# Tuning a minibinder against nucleoside 2-deoxyribosyltransferase

A glycine marks this site on nucleoside 2-deoxyribosyltransferase. With no side chain in the way, its backbone hydrogen-bonds directly to the backbone of a 78-residue helical minibinder, amid aromatic and aliphatic target residues bordered by charged ones.

Target sequence: MKITICYSMQFAEKATKAQTWLNARGYETFVSSVNAGYIGLDDKAKEKLKLHHKYKEDAIRNHFNLIKNCDAILVLNYDKNGIENYIGGNAFLEMGIAYFLKKPIYLLNQIPKMPYYETEIIAMKPTIINDDLSVILKSTI

Starting binder sequence: QTYVERFLELAENADLDDLNVQKRLHKIFMMFLGFEFDGDDSDVSDPEDNQYFDLFMDDTDIESLIGWFRLFRELLSQ

Predicted starting complex, target first:
């Protein structure tokens, strides 16, 4: 089973941990092609690296192809900037693509309480795993 | 005219710093994804809706949305 991990680059280290955990259990996983460059950077340095806009269109195409060629996505909606279970624009777009392509969506945490976006996220029928990656193992059986 | 064409026509021909333009682009995107709103597209002027739209855009920007829609235009032309 192939899983694409969707996340803010602020959480690159946590994405690597989730990837390692799933890979050890026989899952093929994909993270952003630029993930390694973010490992060990503080939030300020990560934010500056995100401003390298010449990679945006290429990164978008790479993410689309990862979602198209996977069996499911895992969205790492950690808290960000005081927003609980934050889902921002990039993660929301990746969820929308997964929904359009009829790929199952796993949310690490509860759906964030945001007007309009909360309703759209509920409509995508994600499986909420509440920080328990083993739920993904059970769902594939 | 598809939602992808409507989005890019607006984005490429309007002032992207205009808040009303930004609200219209957001709504076109949501309709493209198949979400339906109760009522018409004129009801997006609530200041709290603007606050939540700004939070959505904190992880992205209008240029990234345009990039996604250019990809979608390419895909729909196949």
């Amino acid at each position: 089973m192939k899983i694409t991990i969707c996340y803010s680059m602020q959480f690159a280290e946590k994405a690597t941990k989730a990837q390692t955990w799933l890979n050890a259990r026989g899952y093929e996983t994909f993270v952003s092609s630029v993930n390694a460059g973010y490992i060990g950077l503080d939030d300020k340095a990560k934010e500056k690296l995100k401003l390298h806009h010449k990679y945006k269109e290429d990164a978008i195409r790479n993410h689309f192809n990862l979602i198209k060629n996977c069996d499911a996505i895992l969205v790492l909606n950690y808290d960000k900037n005081g927003i609980e279970n934050y889902i921002g624009g990039n993660a929301f777009l990746e969820m929308g693509i997964a929904y359009f392509l009829k790929k199952p969506i796993y949310l690490l945490n509860q759906i964030p309480k945001m007007p309009y976006y909360e309703t759209e996220i509920i409509a995508m029928k994600p499986t909420i795993i509440n920080d328990d990656l083993s739920v993904i193992l059970k769902s594939t059986i | 005219q598809t939602y992808v064409e409507r989005f890019l026509e607006l984005a490429e021909n309007a002032d992207l710093d205009d808040l009303n333009v930004q609200k219209r682009l957001h709504k076109i995107f949501m309709m493209f994804l198949g979400f339906e709103f109760d009522g018409d597209d004129s009801d997006v002027s609530d200041p709290e809706d603007n606050q939540y739209f700004d939070l959505f855009m904190d992880d992205t920007d209008i240029e990234s949305l345009i990039g996604w829609f250019r990809l979608f235009r390419e895909l729909l032309s196949q």

Each step makes one mutation in the running best, initially the starting binder. All structures and outcomes here are computed predictions, untested by experiment.

## Step 1: glutamate 74 to tryptophan

Mutating glutamate 74 to tryptophan, in the binder's fourth helix, is predicted to be deleterious. Glu74 forms a salt bridge with the target's Arg61, which an uncharged indole cannot replace. Losing that pairing is a plausible cause, although the variant cannot be placed reliably on the target.

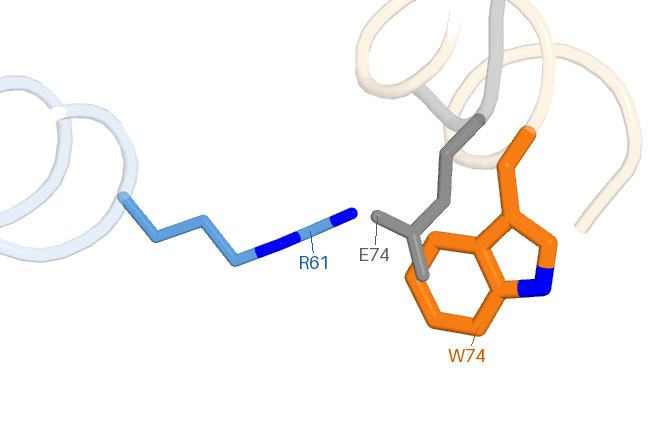
Glutamate 74 to tryptophan near Arg61, overlaid on the earlier pose, with the old side chain gray, the new one orange and target residues blue. Only one of the repeated predictions is pictured each time, with dashes for its possible hydrogen bonds; the text counts only contacts that most of the models share.

## Step 2: phenylalanine 56 to histidine

Changing phenylalanine 56 to histidine, in the binder's third helix, ranks worse. Phe56 makes the backbone hydrogen bond to the target's Gly89 and lies against Gly89, Phe92 and Tyr117. The variant's binding geometry is uncertain, but a smaller, polar ring probably suits this greasy patch less well.

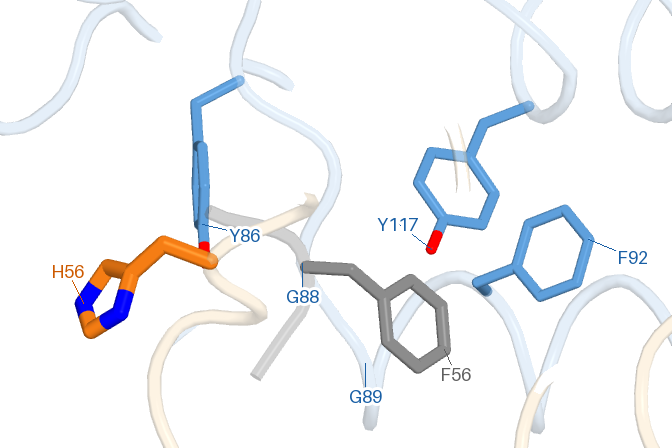
Phenylalanine 56 to histidine, overlaid on the earlier pose, with the target's Gly89, Phe92 and Tyr117.

## Step 3: aspartate 59 to isoleucine

Predicted binding is weaker on mutating aspartate 59 to isoleucine. At the end of the binder's third helix, Asp59 pairs with the target's Lys50 and Lys80, rests against Tyr86 and Gly88, and has a backbone hydrogen bond with Asn90. No dependable pose emerges for the variant. A hydrocarbon side chain presumably deprives the lysines of a countercharge.

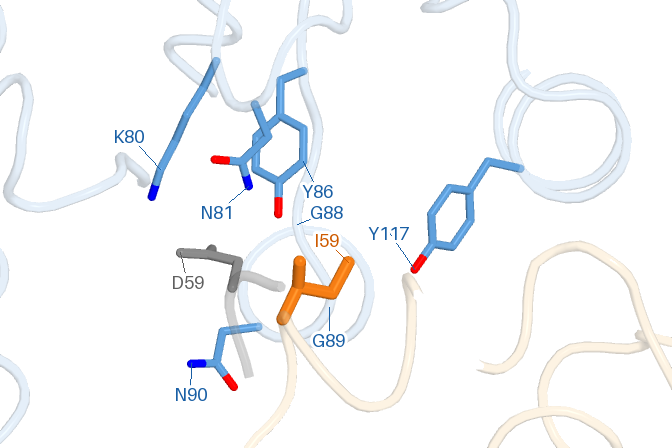
Aspartate 59 to isoleucine among the target's Lys80, Tyr86, Gly88 and Asn90.

## Step 4: aspartate 49 to asparagine

The mutation of aspartate 49 to asparagine is predicted to be neutral, so it is not kept. Early in the binder's third helix, Asp49 leans on the target's Tyr116, whereas the similarly sized amide finds no lasting partner. That contact appears to contribute little in this design.

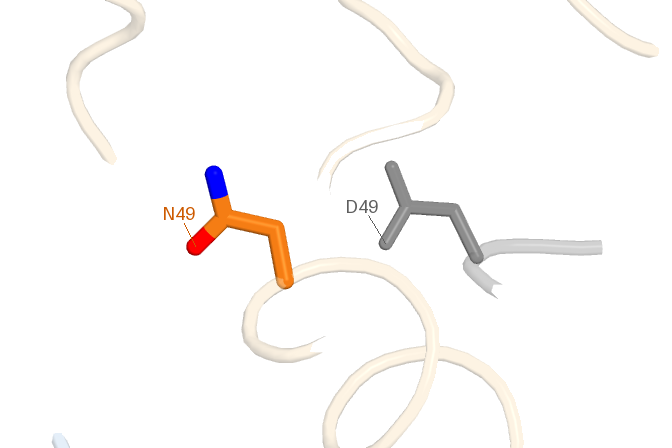
Aspartate 49 to asparagine, with the old binder overlaid on the new pose.

## Step 5: aspartate 58 to isoleucine

Changing aspartate 58 to isoleucine, also in the third helix, ranks about the same, and the starting binder remains the running best. A hydrogen bond to the target's Asn81 gives way to packing against its Tyr86, while the binder's Glu48 meets the target's Tyr116. The gains and the loss may roughly cancel.

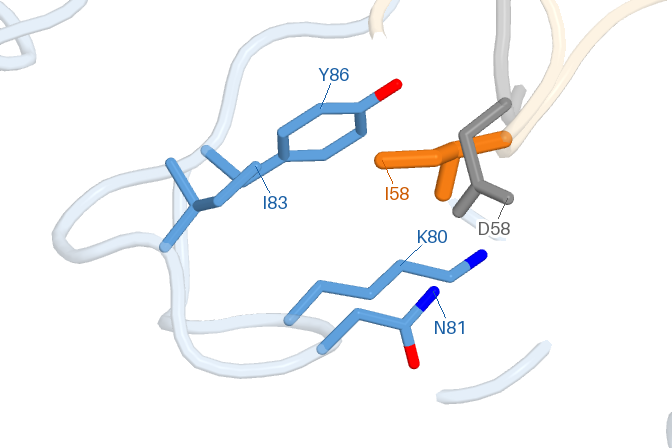
Aspartate 58 to isoleucine beside the target's Lys80, Asn81, Ile83 and Tyr86.

## Step 6: tyrosine 52 to phenylalanine

Mutating tyrosine 52 to phenylalanine gives a far better predicted binder, which becomes the running best. In the binder's third helix, Tyr52 lies against the target's Pro115; Phe52 instead meets its Tyr116 and Tyr117. Removing the hydroxyl may let the ring settle among these aromatics without burying a polar group.

Nearby, the binder's Phe56 gains the target's Leu93, and the binder's Asp59 trades contact with the target's Gly88 for packing and a hydrogen bond with Ser8.

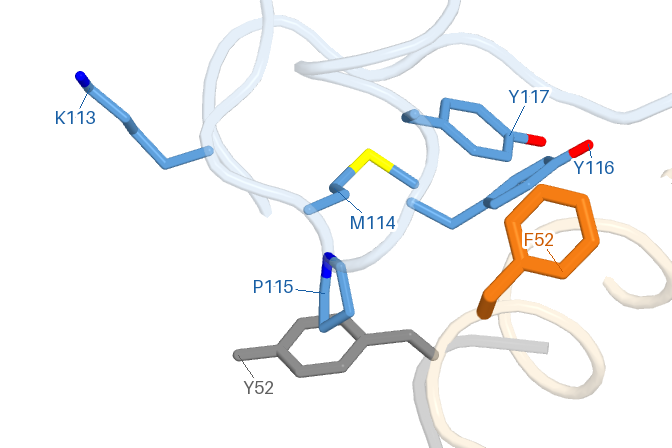
Tyrosine 52 to phenylalanine alongside the target's Pro115, Tyr116 and Tyr117.

## Step 7: phenylalanine 56 to serine

The change of phenylalanine 56 to serine is predicted to be strongly deleterious. In the running best, this ring touches the target's Gly89, Phe92, Leu93 and Tyr117. Small, polar serine would probably leave that surface uncovered, though the variant has no trustworthy pose to inspect.

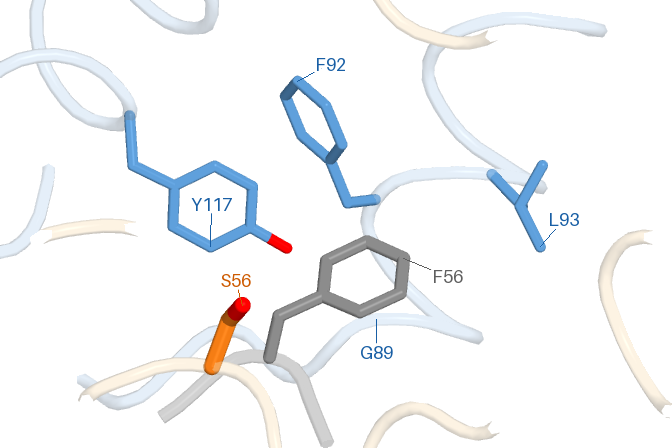
Phenylalanine 56 to serine, facing the target's Gly89, Phe92, Leu93 and Tyr117.

## Step 8: phenylalanine 56 to leucine

Mutating phenylalanine 56 to leucine ranks worse. Leu56 keeps the backbone bond to the target's Gly89 and the contact with Tyr117, but no longer packs against Gly89, Phe92 or Leu93. The binder's Phe29 and Phe32 pick up the target's Gly89 and Leu93, respectively, while the binder's Phe52 loses the target's Tyr117 and Asp59 of the binder shifts from the target's Ser8 back to Gly88. Hydrophobicity alone seems insufficient without the ring's reach and flat shape.

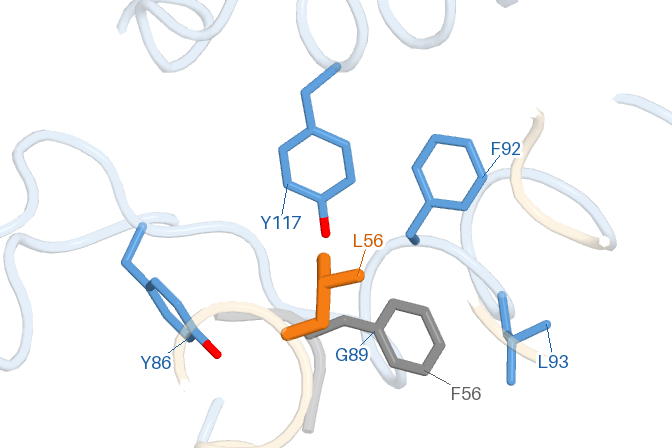
Phenylalanine 56 to leucine amid the target's Tyr86, Gly89, Phe92, Leu93 and Tyr117.

## Step 9: aspartate 59 to alanine

Predicted binding is much weaker after changing aspartate 59 to alanine. The binder's Asp59 now hydrogen-bonds to the target's Ser8 and forms a salt bridge with Lys80, besides contacting Tyr86 and Asn90. The variant's placement is unresolved, but alanine, like isoleucine, lacks the carboxylate that this polar spot appears to favor.

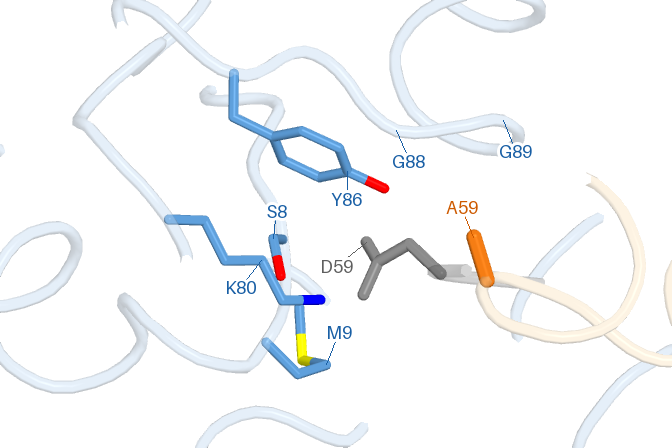
Aspartate 59 to alanine, overlaid on the earlier pose, with the target's Ser8, Lys80 and Tyr86.

## Step 10: leucine 55 to phenylalanine

Changing leucine 55 to phenylalanine, in the third helix, yields a poorer predicted binder. Leu55 nestles against the target's Ile83 and Met114 and has a backbone hydrogen bond with Tyr86. The ring keeps that packing and extends it to the target's Tyr86 and Tyr117, but the hydrogen bond disappears. Extra bulk may displace the backbone, so touching more residues need not help.

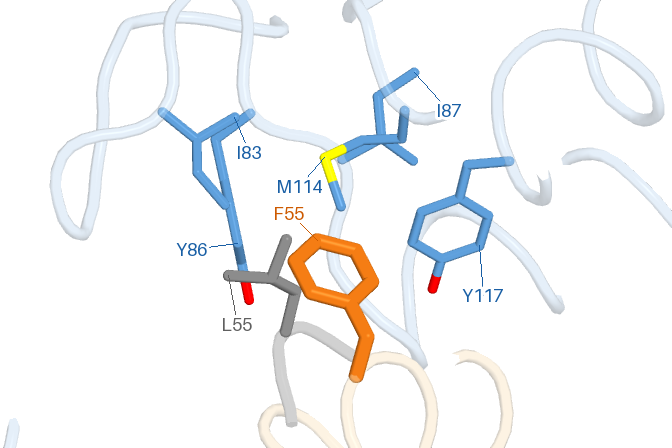
Leucine 55 to phenylalanine next to the target's Ile83, Tyr86, Met114 and Tyr117.

## Step 11: phenylalanine 56 to tryptophan

The mutation of phenylalanine 56 to tryptophan ranks far worse. No convincing complex is obtained, and the indole may be too large for the space bounded by the target's Gly89, Phe92, Leu93 and Tyr117. Together with histidine, serine and leucine, it suggests a pocket matched to phenylalanine in size, shape and nonpolar character.

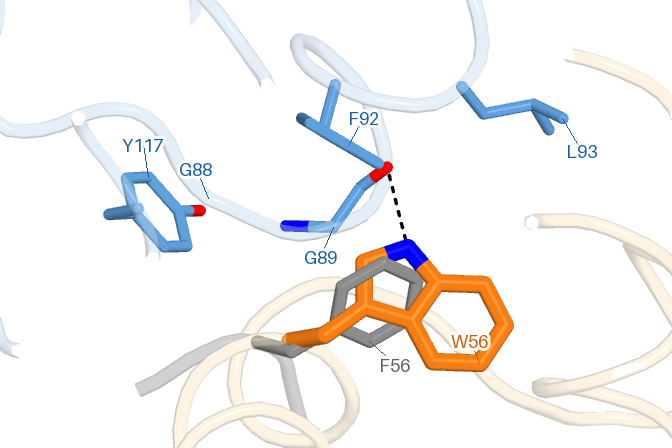
Phenylalanine 56 to tryptophan with the target's Gly88, Gly89, Phe92, Leu93 and Tyr117.

## Step 12: tryptophan 68 to methionine

Mutating tryptophan 68 to methionine is predicted to be highly deleterious. From the binder's fourth helix, Trp68 spans the target's Ile60, Leu93 and Glu94 and hydrogen-bonds to Asn90. Methionine offers neither a broad face nor a side-chain donor, which could explain the drop, although its own contacts remain uncertain.

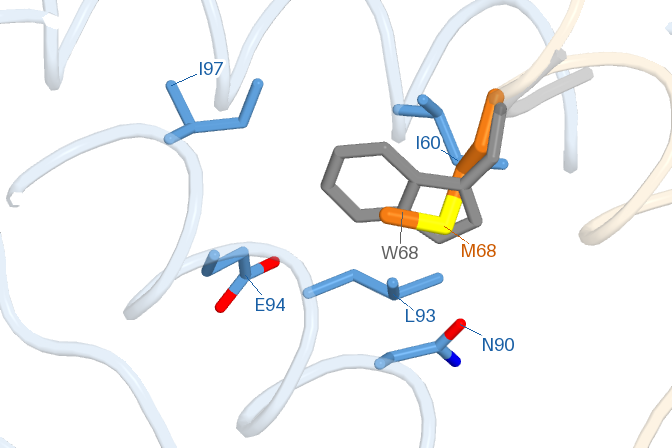
Tryptophan 68 to methionine, overlaid on the earlier pose, with the target's Ile60, Asn90, Leu93 and Glu94.

## Step 13: glutamine 51 to tyrosine

Changing glutamine 51 to tyrosine probably ranks worse, and it is not kept. On the binder's third helix, Gln51 only grazes the target's Pro115, and the tyrosine merely brushes its Ile83. The neighboring binder residue Phe52 loses contact with the target's Tyr117, which may account for any penalty.

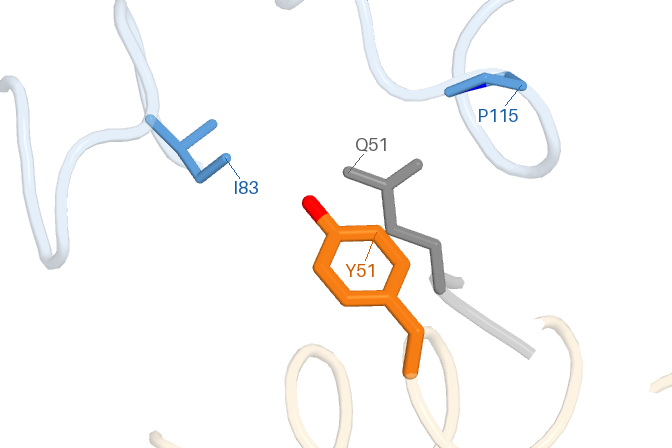
Glutamine 51 to tyrosine near the target's Ile83 and Pro115.

## Step 14: leucine 55 to aspartate

With the mutation of leucine 55 to aspartate, predicted binding is far weaker. Packing against the target's Ile83 and Met114 vanishes, and the backbone hydrogen bond moves from its Tyr86 to Tyr117. The binder's Phe56 loses its bond to the target's Gly89, and the binder's Asp58 its salt bridge with the target's Lys80. New contacts from the binder's second helix do not compensate. Taken with step 10, this suggests that the position needs a nonpolar side chain of moderate size.

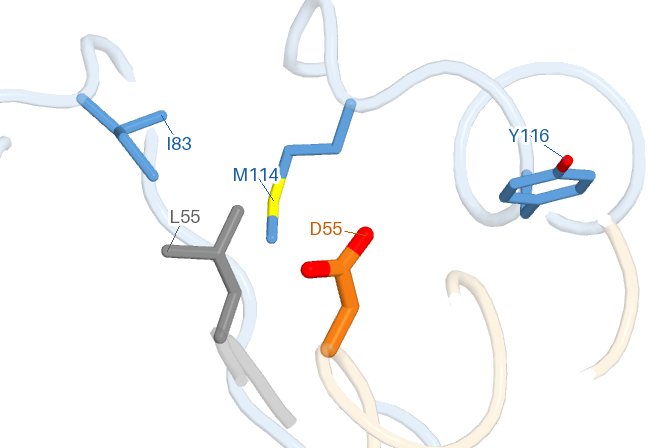
Leucine 55 to aspartate beside the target's Ile83, Met114 and Tyr116.

## Step 15: leucine 75 to valine

Shortening leucine 75 to valine is predicted to be neutral, leaving the running best unchanged. Late in the binder's fourth helix, Leu75 rests on the target's Phe64, which valine hardly reaches. Close packing at this position seems dispensable.

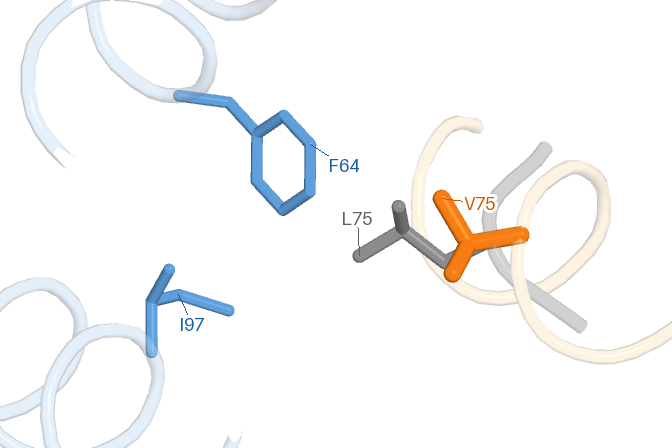
Leucine 75 to valine opposite the target's Phe64 and Ile97.

## Step 16: leucine 33 to methionine

Mutating leucine 33 to methionine, in the binder's second helix, ranks far better and is carried forward. Leu33 only skims the target's Phe92, and Met33 has no persistent target contact, so its own contacts do not explain the gain. Elsewhere, the binder's Phe35, Phe37 and Glu48 newly meet the target's Phe92, Tyr116 and Pro115, respectively. Flexible methionine may help the adjoining binder loop settle onto the target.

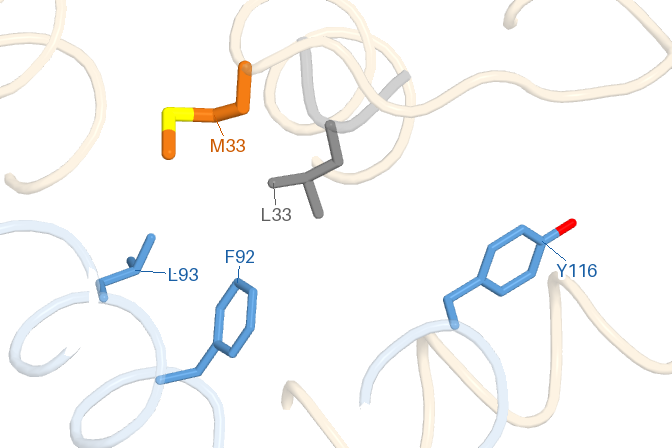
Leucine 33 to methionine with the target's Phe92, Leu93 and Tyr116.

## Step 17: aspartate 49 to phenylalanine

The change of aspartate 49 to phenylalanine is predicted to be beneficial and joins the running best. By now the binder's Asp49 hydrogen-bonds to the target's Tyr116, which Phe49 touches only lightly. The binder's Asp58 also loses contact with the target's Tyr86, so the contacts leave the gain unexplained. A nonpolar group may suit this edge; charge removal alone seems insufficient, since asparagine is neutral in the starting design.

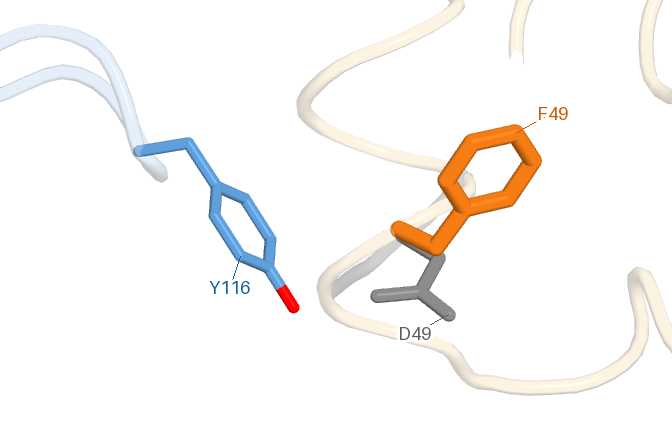
Aspartate 49 to phenylalanine near the target's Tyr116.

## What this target wants from a binder

The overall best design combines tyrosine 52 to phenylalanine, leucine 33 to methionine and aspartate 49 to phenylalanine. It ranks far better than the start, and its interface is predicted with confidence.

Final binder sequence: QTYVERFLELAENADLDDLNVQKRLHKIFMMFMGFEFDGDDSDVSDPEFNQFFDLFMDDTDIESLIGWFRLFRELLSQ

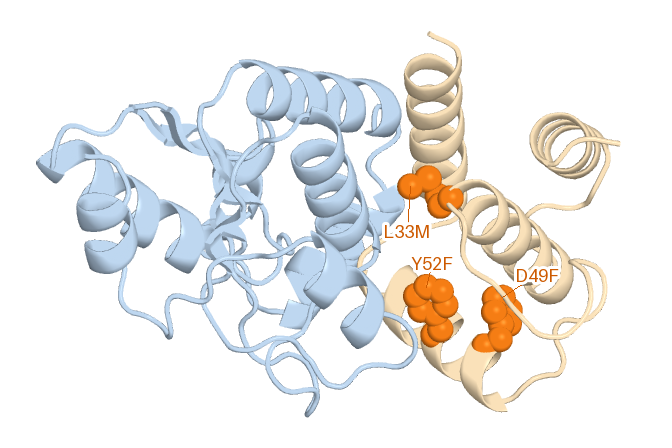
The final complex, with the target pale blue, the binder pale orange and side chains that differ from the start as orange spheres.

The predictions favor a closely fitted nonpolar face on the binder's third helix: Phe52 against the target's Tyr116 and Tyr117, Leu55 against its Ile83 and Met114, and Phe56 over its Gly89 and Leu93, with the backbone hydrogen bonds intact. They also favor a carboxylate at binder position 59 for the target's Ser8 and Lys80, and tryptophan at position 68 to cover the target's Ile60 and Leu93 while bonding to Asn90. Glutamate at binder position 74 complements the target's Arg61.

Around this core, the binder does better in the predictions with Met33 and Phe49, perhaps indirectly, and tolerates isoleucine at 58 and valine at 75 in the designs where they are tried. The predictions argue against a ring hydroxyl at 52, charge or added bulk at 55, a smaller, larger or more polar residue at 56, loss of the indole at 68, and nonpolar replacements for the acids at 59 and 74.